# Designing an antibody Fv against a Nocardia PucR family regulator

The target is a PucR family transcriptional regulator from Nocardia, possibly a single domain of it. The binding site is mostly helical, with neighboring loops contributing. The binder is an antibody Fv, whose heavy and light chains are marked HC and LC. Numbering runs sequentially along each chain, rather than following an antibody scheme.

Target sequence: MEYTLARSGAARADLAAVLNPLDDQPQLAQTLELYLDTDFNQLATARALYVHRNTVTYRLSRIHELTGFDPASTAGAVQLAAARMARRIHSGHFTG

Starting design: VH: QVQLVQSGAEVVKPGASVKVSCKASGYTFTNSFMHWVRQAPGQGLEWIGSIDIGSGETNYAQKFQGRATLTVDTSISTAYMELSRLRSDDTAVYYCTREGYSGLDYMQVWGKGTTVTVSS VL: DIVMTQTPLSLSVTPGQPASISCKSSQSLVLDEGMLMLSWYLQKPGQSPQSLIYKASTRHSGVPDRFSGSGSGTDFTLKISRVEAEDVGVYYCGQDYNDLLTFGSGTKVEIK

Predicted complex (target, then binder):
Amino acid sequence: MEYTLARSGAARADLAAVLNPLDDQPQLAQTLELYLDTDFNQLATARALYVHRNTVTYRLSRIHELTGFDPASTAGAVQLAAARMARRIHSGHFTG
Amino acid sequence: QVQLVQSGAEVVKPGASVKVSCKASGYTFTNSFMHWVRQAPGQGLEWIGSIDIGSGETNYAQKFQGRATLTVDTSISTAYMELSRLRSDDTAVYYCTREGYSGLDYMQVWGKGTTVTVSS
Amino acid sequence: DIVMTQTPLSLSVTPGQPASISCKSSQSLVLDEGMLMLSWYLQKPGQSPQSLIYKASTRHSGVPDRFSGSGSGTDFTLKISRVEAEDVGVYYCGQDYNDLLTFGSGTKVEIK
Repeated sequence: MEYTLARSGAARADLAAVLNPLDDQPQLAQTLELYLDTDFNQLATARALYVHRNTVTYRLSRIHELTGFDPASTAGAVQLAAARMARRIHSGHFTG
Repeated sequence: QVQLVQSGAEVVKPGASVKVSCKASGYTFTNSFMHWVRQAPGQGLEWIGSIDIGSGETNYAQKFQGRATLTVDTSISTAYMELSRLRSDDTAVYYCTREGYSGLDYMQVWGKGTTVTVSS
Repeated sequence: DIVMTQTPLSLSVTPGQPASISCKSSQSLVLDEGMLMLSWYLQKPGQSPQSLIYKASTRHSGVPDRFSGSGSGTDFTLKISRVEAEDVGVYYCGQDYNDLLTFGSGTKVEIK
């Protein structure tokens, strides 16, 4: 894993692809987006979505299962935030 | 699996504060909430407050607002409950309980309790 | 605070017979999507509480299927289809509707 991520363009493309499983999971994608935007705050995410806190906790477990990264751990949250950034950069690079 | 190991029994004087710890051993559980619940001798369960392990955001029962303080130190997987201005009716067993998901299974784990005795 | 009223306060049950415990909330515990935010706990003698049921009717992993929960809005029931000696203890209901948890007063279950 580490040596794969050290490669430039291929590692960035691998990182951007981490979120692909959420493409057909709009509730999970929305939950992750708000979770990242609220600085990993499950209660704030639940309030913004108008759901119980345990629905957010469940969806974060689903995101972990689908992406391989745990949003509730510091390392996993950083990786998912990086994946979101890589996806935004990757799609911007294809305008030429 | 996750076990919650609580700090040892405390004997304190009225007016003092007590700080009870609750350490998660085994797997890290940042996708979870920690609740603190007490039980006075011969009495039922009484919720004190809750903390989001990841954000540190807290919520308290009205009775404990201003006296209870919940914190977490994620670097050592430990949650704390501090109760100030203790009275004799604060004598109780204090439990921590964690809820969250292990995979897709909802789980709730309880500590063994910490006896706090308020005595002059 | 949401008040939880639990009845009876105690039960004396012959081994192998059913038991039923009632819990009533002072307001509806239904959330969007029909979730019922009611849990059941057992505290065996000399032990910390253990969780039995969440969302009114869903058993926690490892809880025997002789335990079942049911209910609507404000009225909830825990049933034990055949009480065993290991089921002795105090049963509590608790609500988590608005993140301000409250518990019933408990029901002591004994073997007769």

Nothing here is measured: all structures and outcomes are computed predictions. Each mutant makes one replacement in the baseline, the best design so far, and is compared with it.

## 1. LC D32N

LC D32, in CDR-L1, only grazes target Y50. Asparagine keeps its shape but removes the charge. Predicted affinity is essentially unchanged, and the baseline stays.

LC N32 makes the same glancing contact, while elsewhere HC N31 gains packing against target L60. The charge at this position probably contributes little.

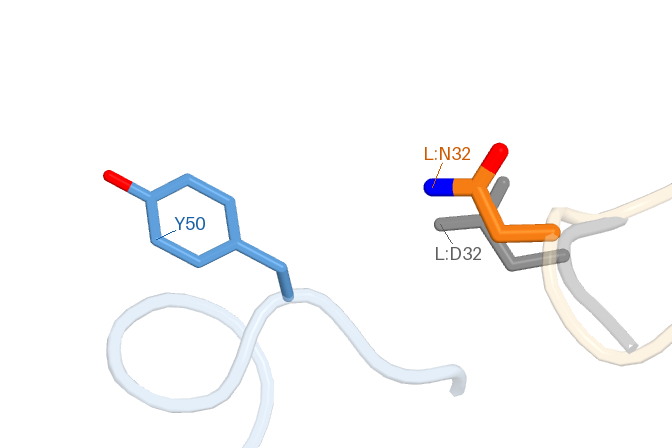
LC D32N beside target Y50, with the old side chain in gray, the new one in orange and the target in blue. Throughout, dashed lines are the polar contacts of just the one model drawn; only those that persist from model to model count as bonds in the text.

## 2. HC E99S

In CDR-H3, HC E99 forms a salt bridge with target R53 and a hydrogen bond with target N54. With serine in its place, predicted affinity falls, so the glutamate remains.

The mutant has no reliably modelled pose from which to read new contacts. Serine is uncharged and probably too short to reach both partners.

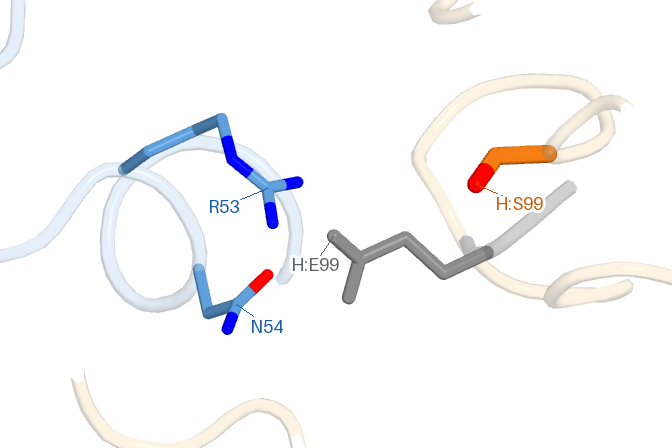
HC E99S with target R53 and N54.

## 3. HC F33T

The ring of HC F33, in CDR-H1, lies against target Q42, L43 and R53. Threonine substitutes a small, branched side chain. This mutant ranks worse and is set aside.

Its placement on the target is uncertain. A likely explanation is that threonine cannot cover three residues as a broad aromatic ring does.

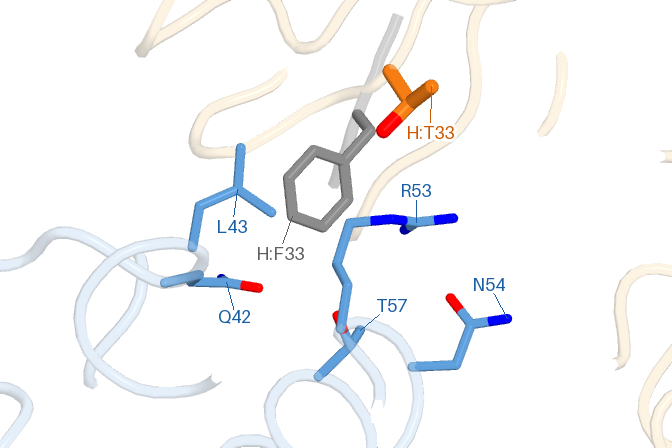
HC F33T among target Q42, L43, R53, N54 and T57.

## 4. HC L104I

HC L104, in CDR-H3, rests against target Y58, S61, R62 and E65. Isoleucine moves the branch point closer to the backbone. The replacement is predicted to be tolerated, ranking about the same, and the baseline keeps leucine.

HC I104 merely brushes target E65. The contacts do not explain why losing so much packing costs so little.

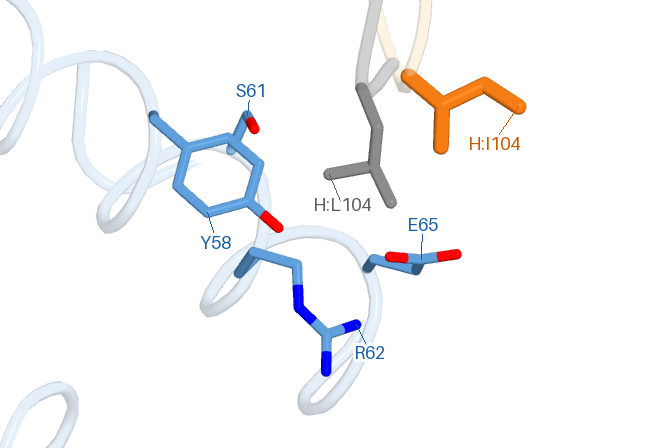
HC L104I with target Y58, S61, R62 and E65.

## 5. HC E99L

Leucine now replaces HC E99, the partner of target R53 and N54, offering similar bulk without polarity. The change is expected to reduce affinity and is not kept.

No dependable pose emerges. Since neither a small polar residue nor a larger nonpolar one substitutes for glutamate, the carboxylate itself seems to matter.

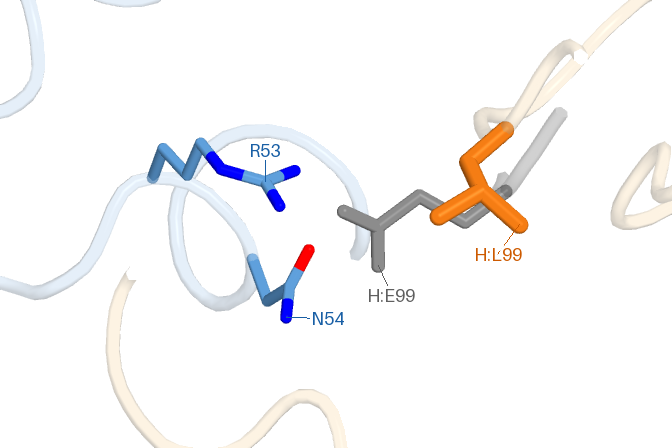
HC E99L beside target R53 and N54.

## 6. HC Y101V

HC Y101, in CDR-H3, packs against T57 and Y58 on a target helix. When it becomes valine, predicted affinity decreases, and the baseline is unchanged.

The new contacts cannot be assigned with confidence. Valine is hydrophobic, but presumably lacks the reach and flat face that let tyrosine lie along the helix.

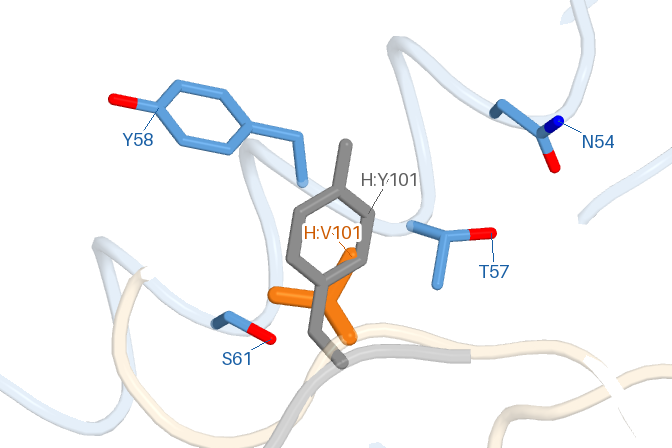
HC Y101V laid onto the earlier design's pose, with target N54, T57, Y58 and S61.

## 7. HC G103N

HC G103, also in CDR-H3, hydrogen-bonds to target S61 through its backbone. Asparagine adds a polar side chain where there is none. The mutant ranks worse, so glycine stays.

The complex is not confidently modelled. A side chain may crowd the target or disfavor the loop conformation that presents this backbone bond.

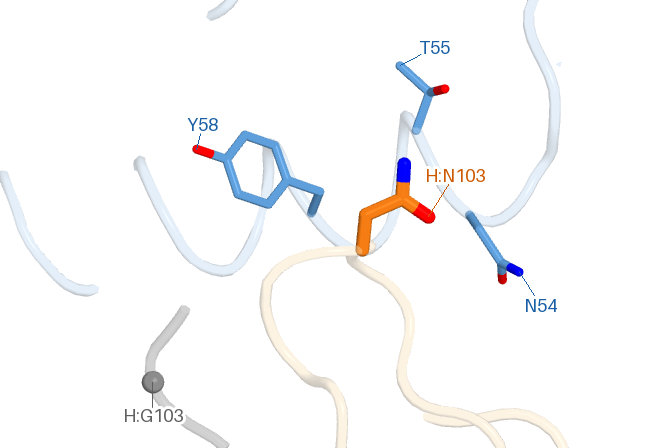
HC G103N overlaid on the earlier design's pose, near target N54, T55 and Y58.

## 8. HC G103L

The same glycine, with its backbone bond to target S61, next becomes a hydrophobic leucine. Predicted affinity falls, and the replacement is dropped.

Again the pose is uncertain. Polar and nonpolar side chains fare alike, which points toward limited space or backbone geometry. Glycine can adopt conformations that other residues find costly.

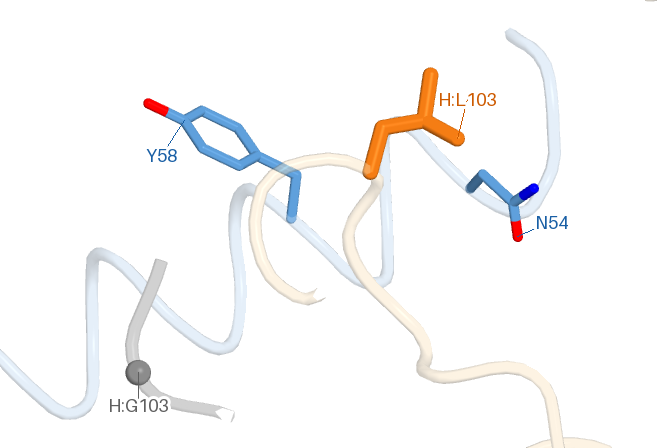
HC G103L placed on the earlier design's pose, with target N54 and Y58.

## 9. LC E33D

LC E33, in CDR-L1, has no consistent contact with the target. Aspartate keeps the charge on a side chain one carbon shorter. Predicted affinity rises, and this mutant becomes the baseline.

LC D33 lightly touches target T55, too little to explain the gain. The shorter side chain might help the loop settle at the edge of the interface.

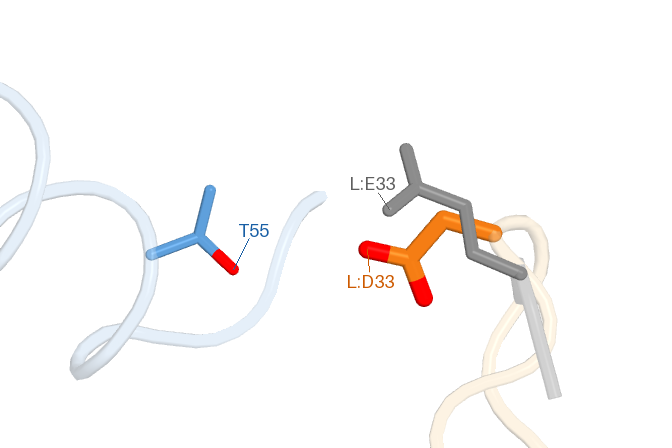
LC E33D beside target T55.

## 10. LC D99L

LC D99, in CDR-L3, makes a salt bridge with target R53, as do LC D96 and HC E99. Replacing it with leucine is predicted to be severely damaging, and the baseline retains aspartate.

No trustworthy pose is available. Leucine cannot pair with arginine, so it probably disrupts the cluster of acids that holds target R53 between the two chains.

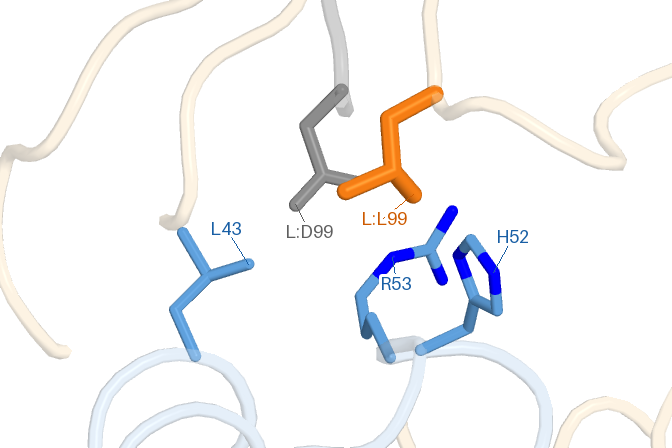
LC D99L with target L43, H52 and R53.

## 11. HC L104Q

In the current baseline, HC L104 contacts target Y58 and R62. Glutamine puts a polar amide in that spot. Predicted affinity decreases sharply, so leucine stays.

The mutant cannot be placed reliably. Given that isoleucine is tolerated in the starting design, hydrophobic character may matter more here than exact shape. An amide is costly to remove from water unless it finds hydrogen-bond partners.

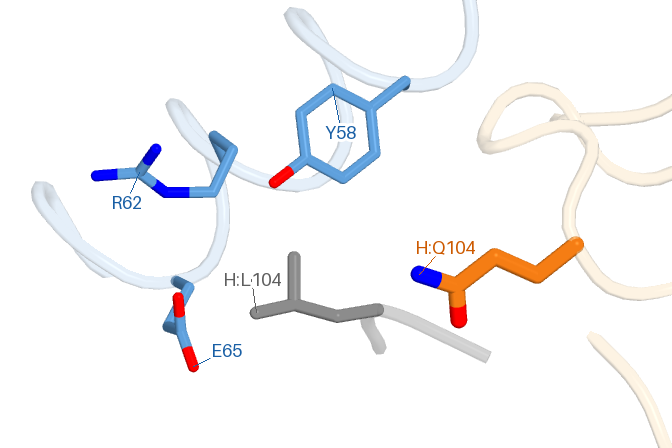
HC L104Q laid onto the earlier design's pose, with target Y58, R62 and E65.

## 12. LC D99E

Glutamate preserves the charge that LC D99 offers target R53, while extending it by one carbon. This mutant ranks far worse and is not carried forward.

Its contacts are unresolved. Together with the leucine result, this suggests that the site needs a carboxylate at a particular distance. Even a conservative replacement can upset a closely fitted salt bridge.

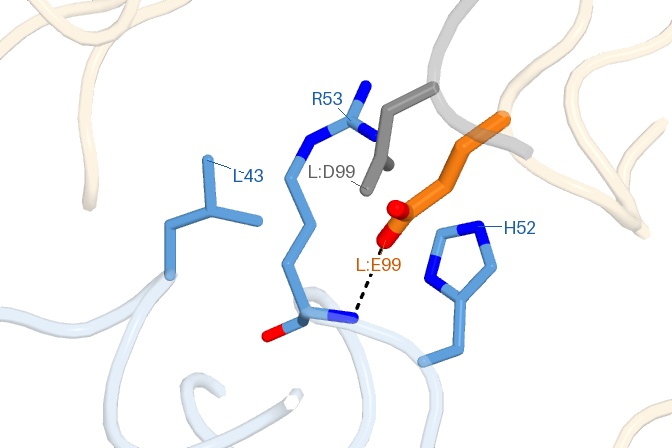
LC D99E near target L43, H52 and R53.

## 13. HC Y101V

Valine again replaces HC Y101, which still lies against target T57 and Y58, this time in the baseline carrying LC E33D. Predicted affinity falls steeply, and tyrosine is retained.

There is again no reliable pose. A loss in both backgrounds strengthens the inference that this helix is best covered by a large ring.

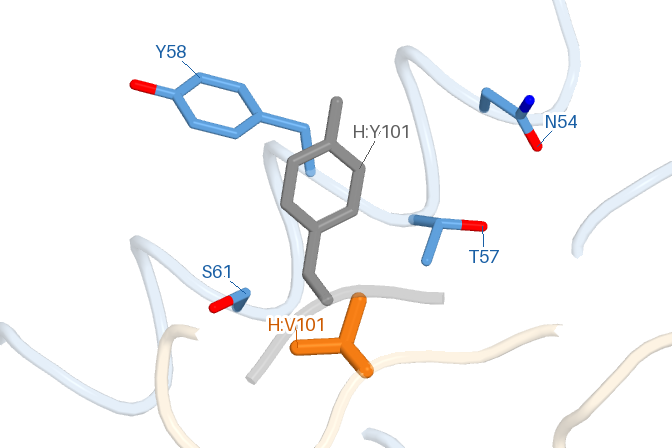
HC Y101V with target N54, T57, Y58 and S61.

## 14. HC F33D

Aspartate replaces the HC F33 ring that covers target Q42, L43 and R53, bringing another negative charge near the arginine. The replacement is expected to reduce affinity greatly, leaving the baseline as it is.

The binding arrangement is uncertain. As with threonine, lost packing is the likely cause, and any attraction to target R53 apparently fails to compensate.

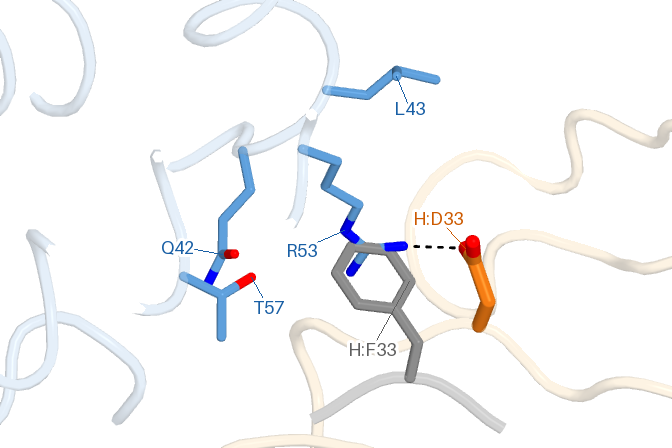
HC F33D among target Q42, L43, R53 and T57.

## 15. HC S32G

HC S32, in CDR-H1, makes no persistent target contact, and glycine removes its side chain. Predicted affinity increases, so HC S32G joins LC E33D in the baseline.

The HC G32 backbone now hydrogen-bonds to target Q42. HC D52 also packs against that glutamine and hydrogen-bonds to its side chain and backbone. In exchange, HC N31 loses its bond to target Q42 and its contact with A72, and HC L104 loses contact with target R62. Glycine plausibly lets the heavy chain loops fit more closely around the glutamine.

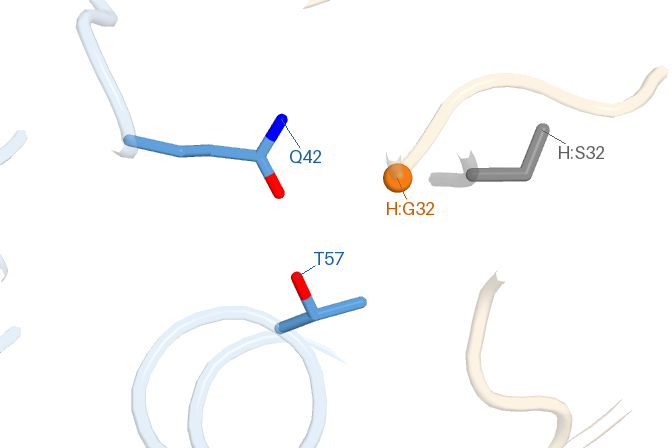
HC S32G with target Q42 and T57.

## 16. HC G54M

HC G54, in CDR-H2, only skims target F40 and Q42. Methionine adds a long, flexible, nonpolar side chain. The replacement is predicted to be advantageous and enters the baseline.

HC M54 nestles against target F40, A72, S73 and T74. It probably covers a patch that glycine leaves open, extending the interface.

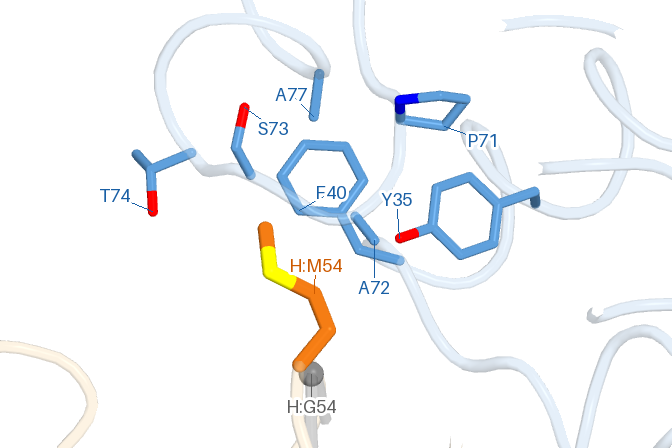
HC G54M with target Y35, F40, P71, A72, S73, T74 and A77.

## The resulting design

The best design combines LC E33D, HC S32G and HC G54M. It ranks far better than the start, and its interface is confidently predicted.

Final sequences: VH: QVQLVQSGAEVVKPGASVKVSCKASGYTFTNGFMHWVRQAPGQGLEWIGSIDIMSGETNYAQKFQGRATLTVDTSISTAYMELSRLRSDDTAVYYCTREGYSGLDYMQVWGKGTTVTVSS VL: DIVMTQTPLSLSVTPGQPASISCKSSQSLVLDDGMLMLSWYLQKPGQSPQSLIYKASTRHSGVPDRFSGSGSGTDFTLKISRVEAEDVGVYYCGQDYNDLLTFGSGTKVEIK

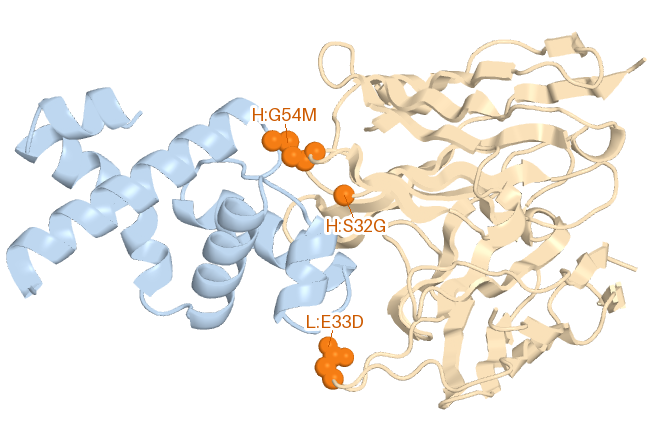
The whole final complex, with the target in pale blue, the binder in pale orange and side chains that differ from the start as orange spheres.

## What this target wants from a binder

The predictions favor an acidic cluster around target R53, built from HC E99, LC D96 and LC D99, with the short reach of aspartate preferred at LC 99. They also favor aromatic rings at HC 33, against target Q42, L43 and R53, and at HC 101, against target T57 and Y58. Nearby, HC 103 does best as glycine and HC 104 as a hydrophobic residue such as leucine or isoleucine.

The modelled interface also pairs HC E57 with target N41 and R47, and LC L31 and M37 with target H52. These positions, like LC D96, remain untested.

The predicted gains come from positions with little or no initial contact. They favor glycine at HC 32 for a backbone bond to target Q42, methionine at HC 54 for the patch around target F40, and, for less clear reasons, aspartate at LC 33.

To preserve predicted affinity, avoid neutralizing HC E99 or LC D99, lengthening LC D99, trading either ring for a small side chain, adding bulk at HC 103 or making HC 104 polar.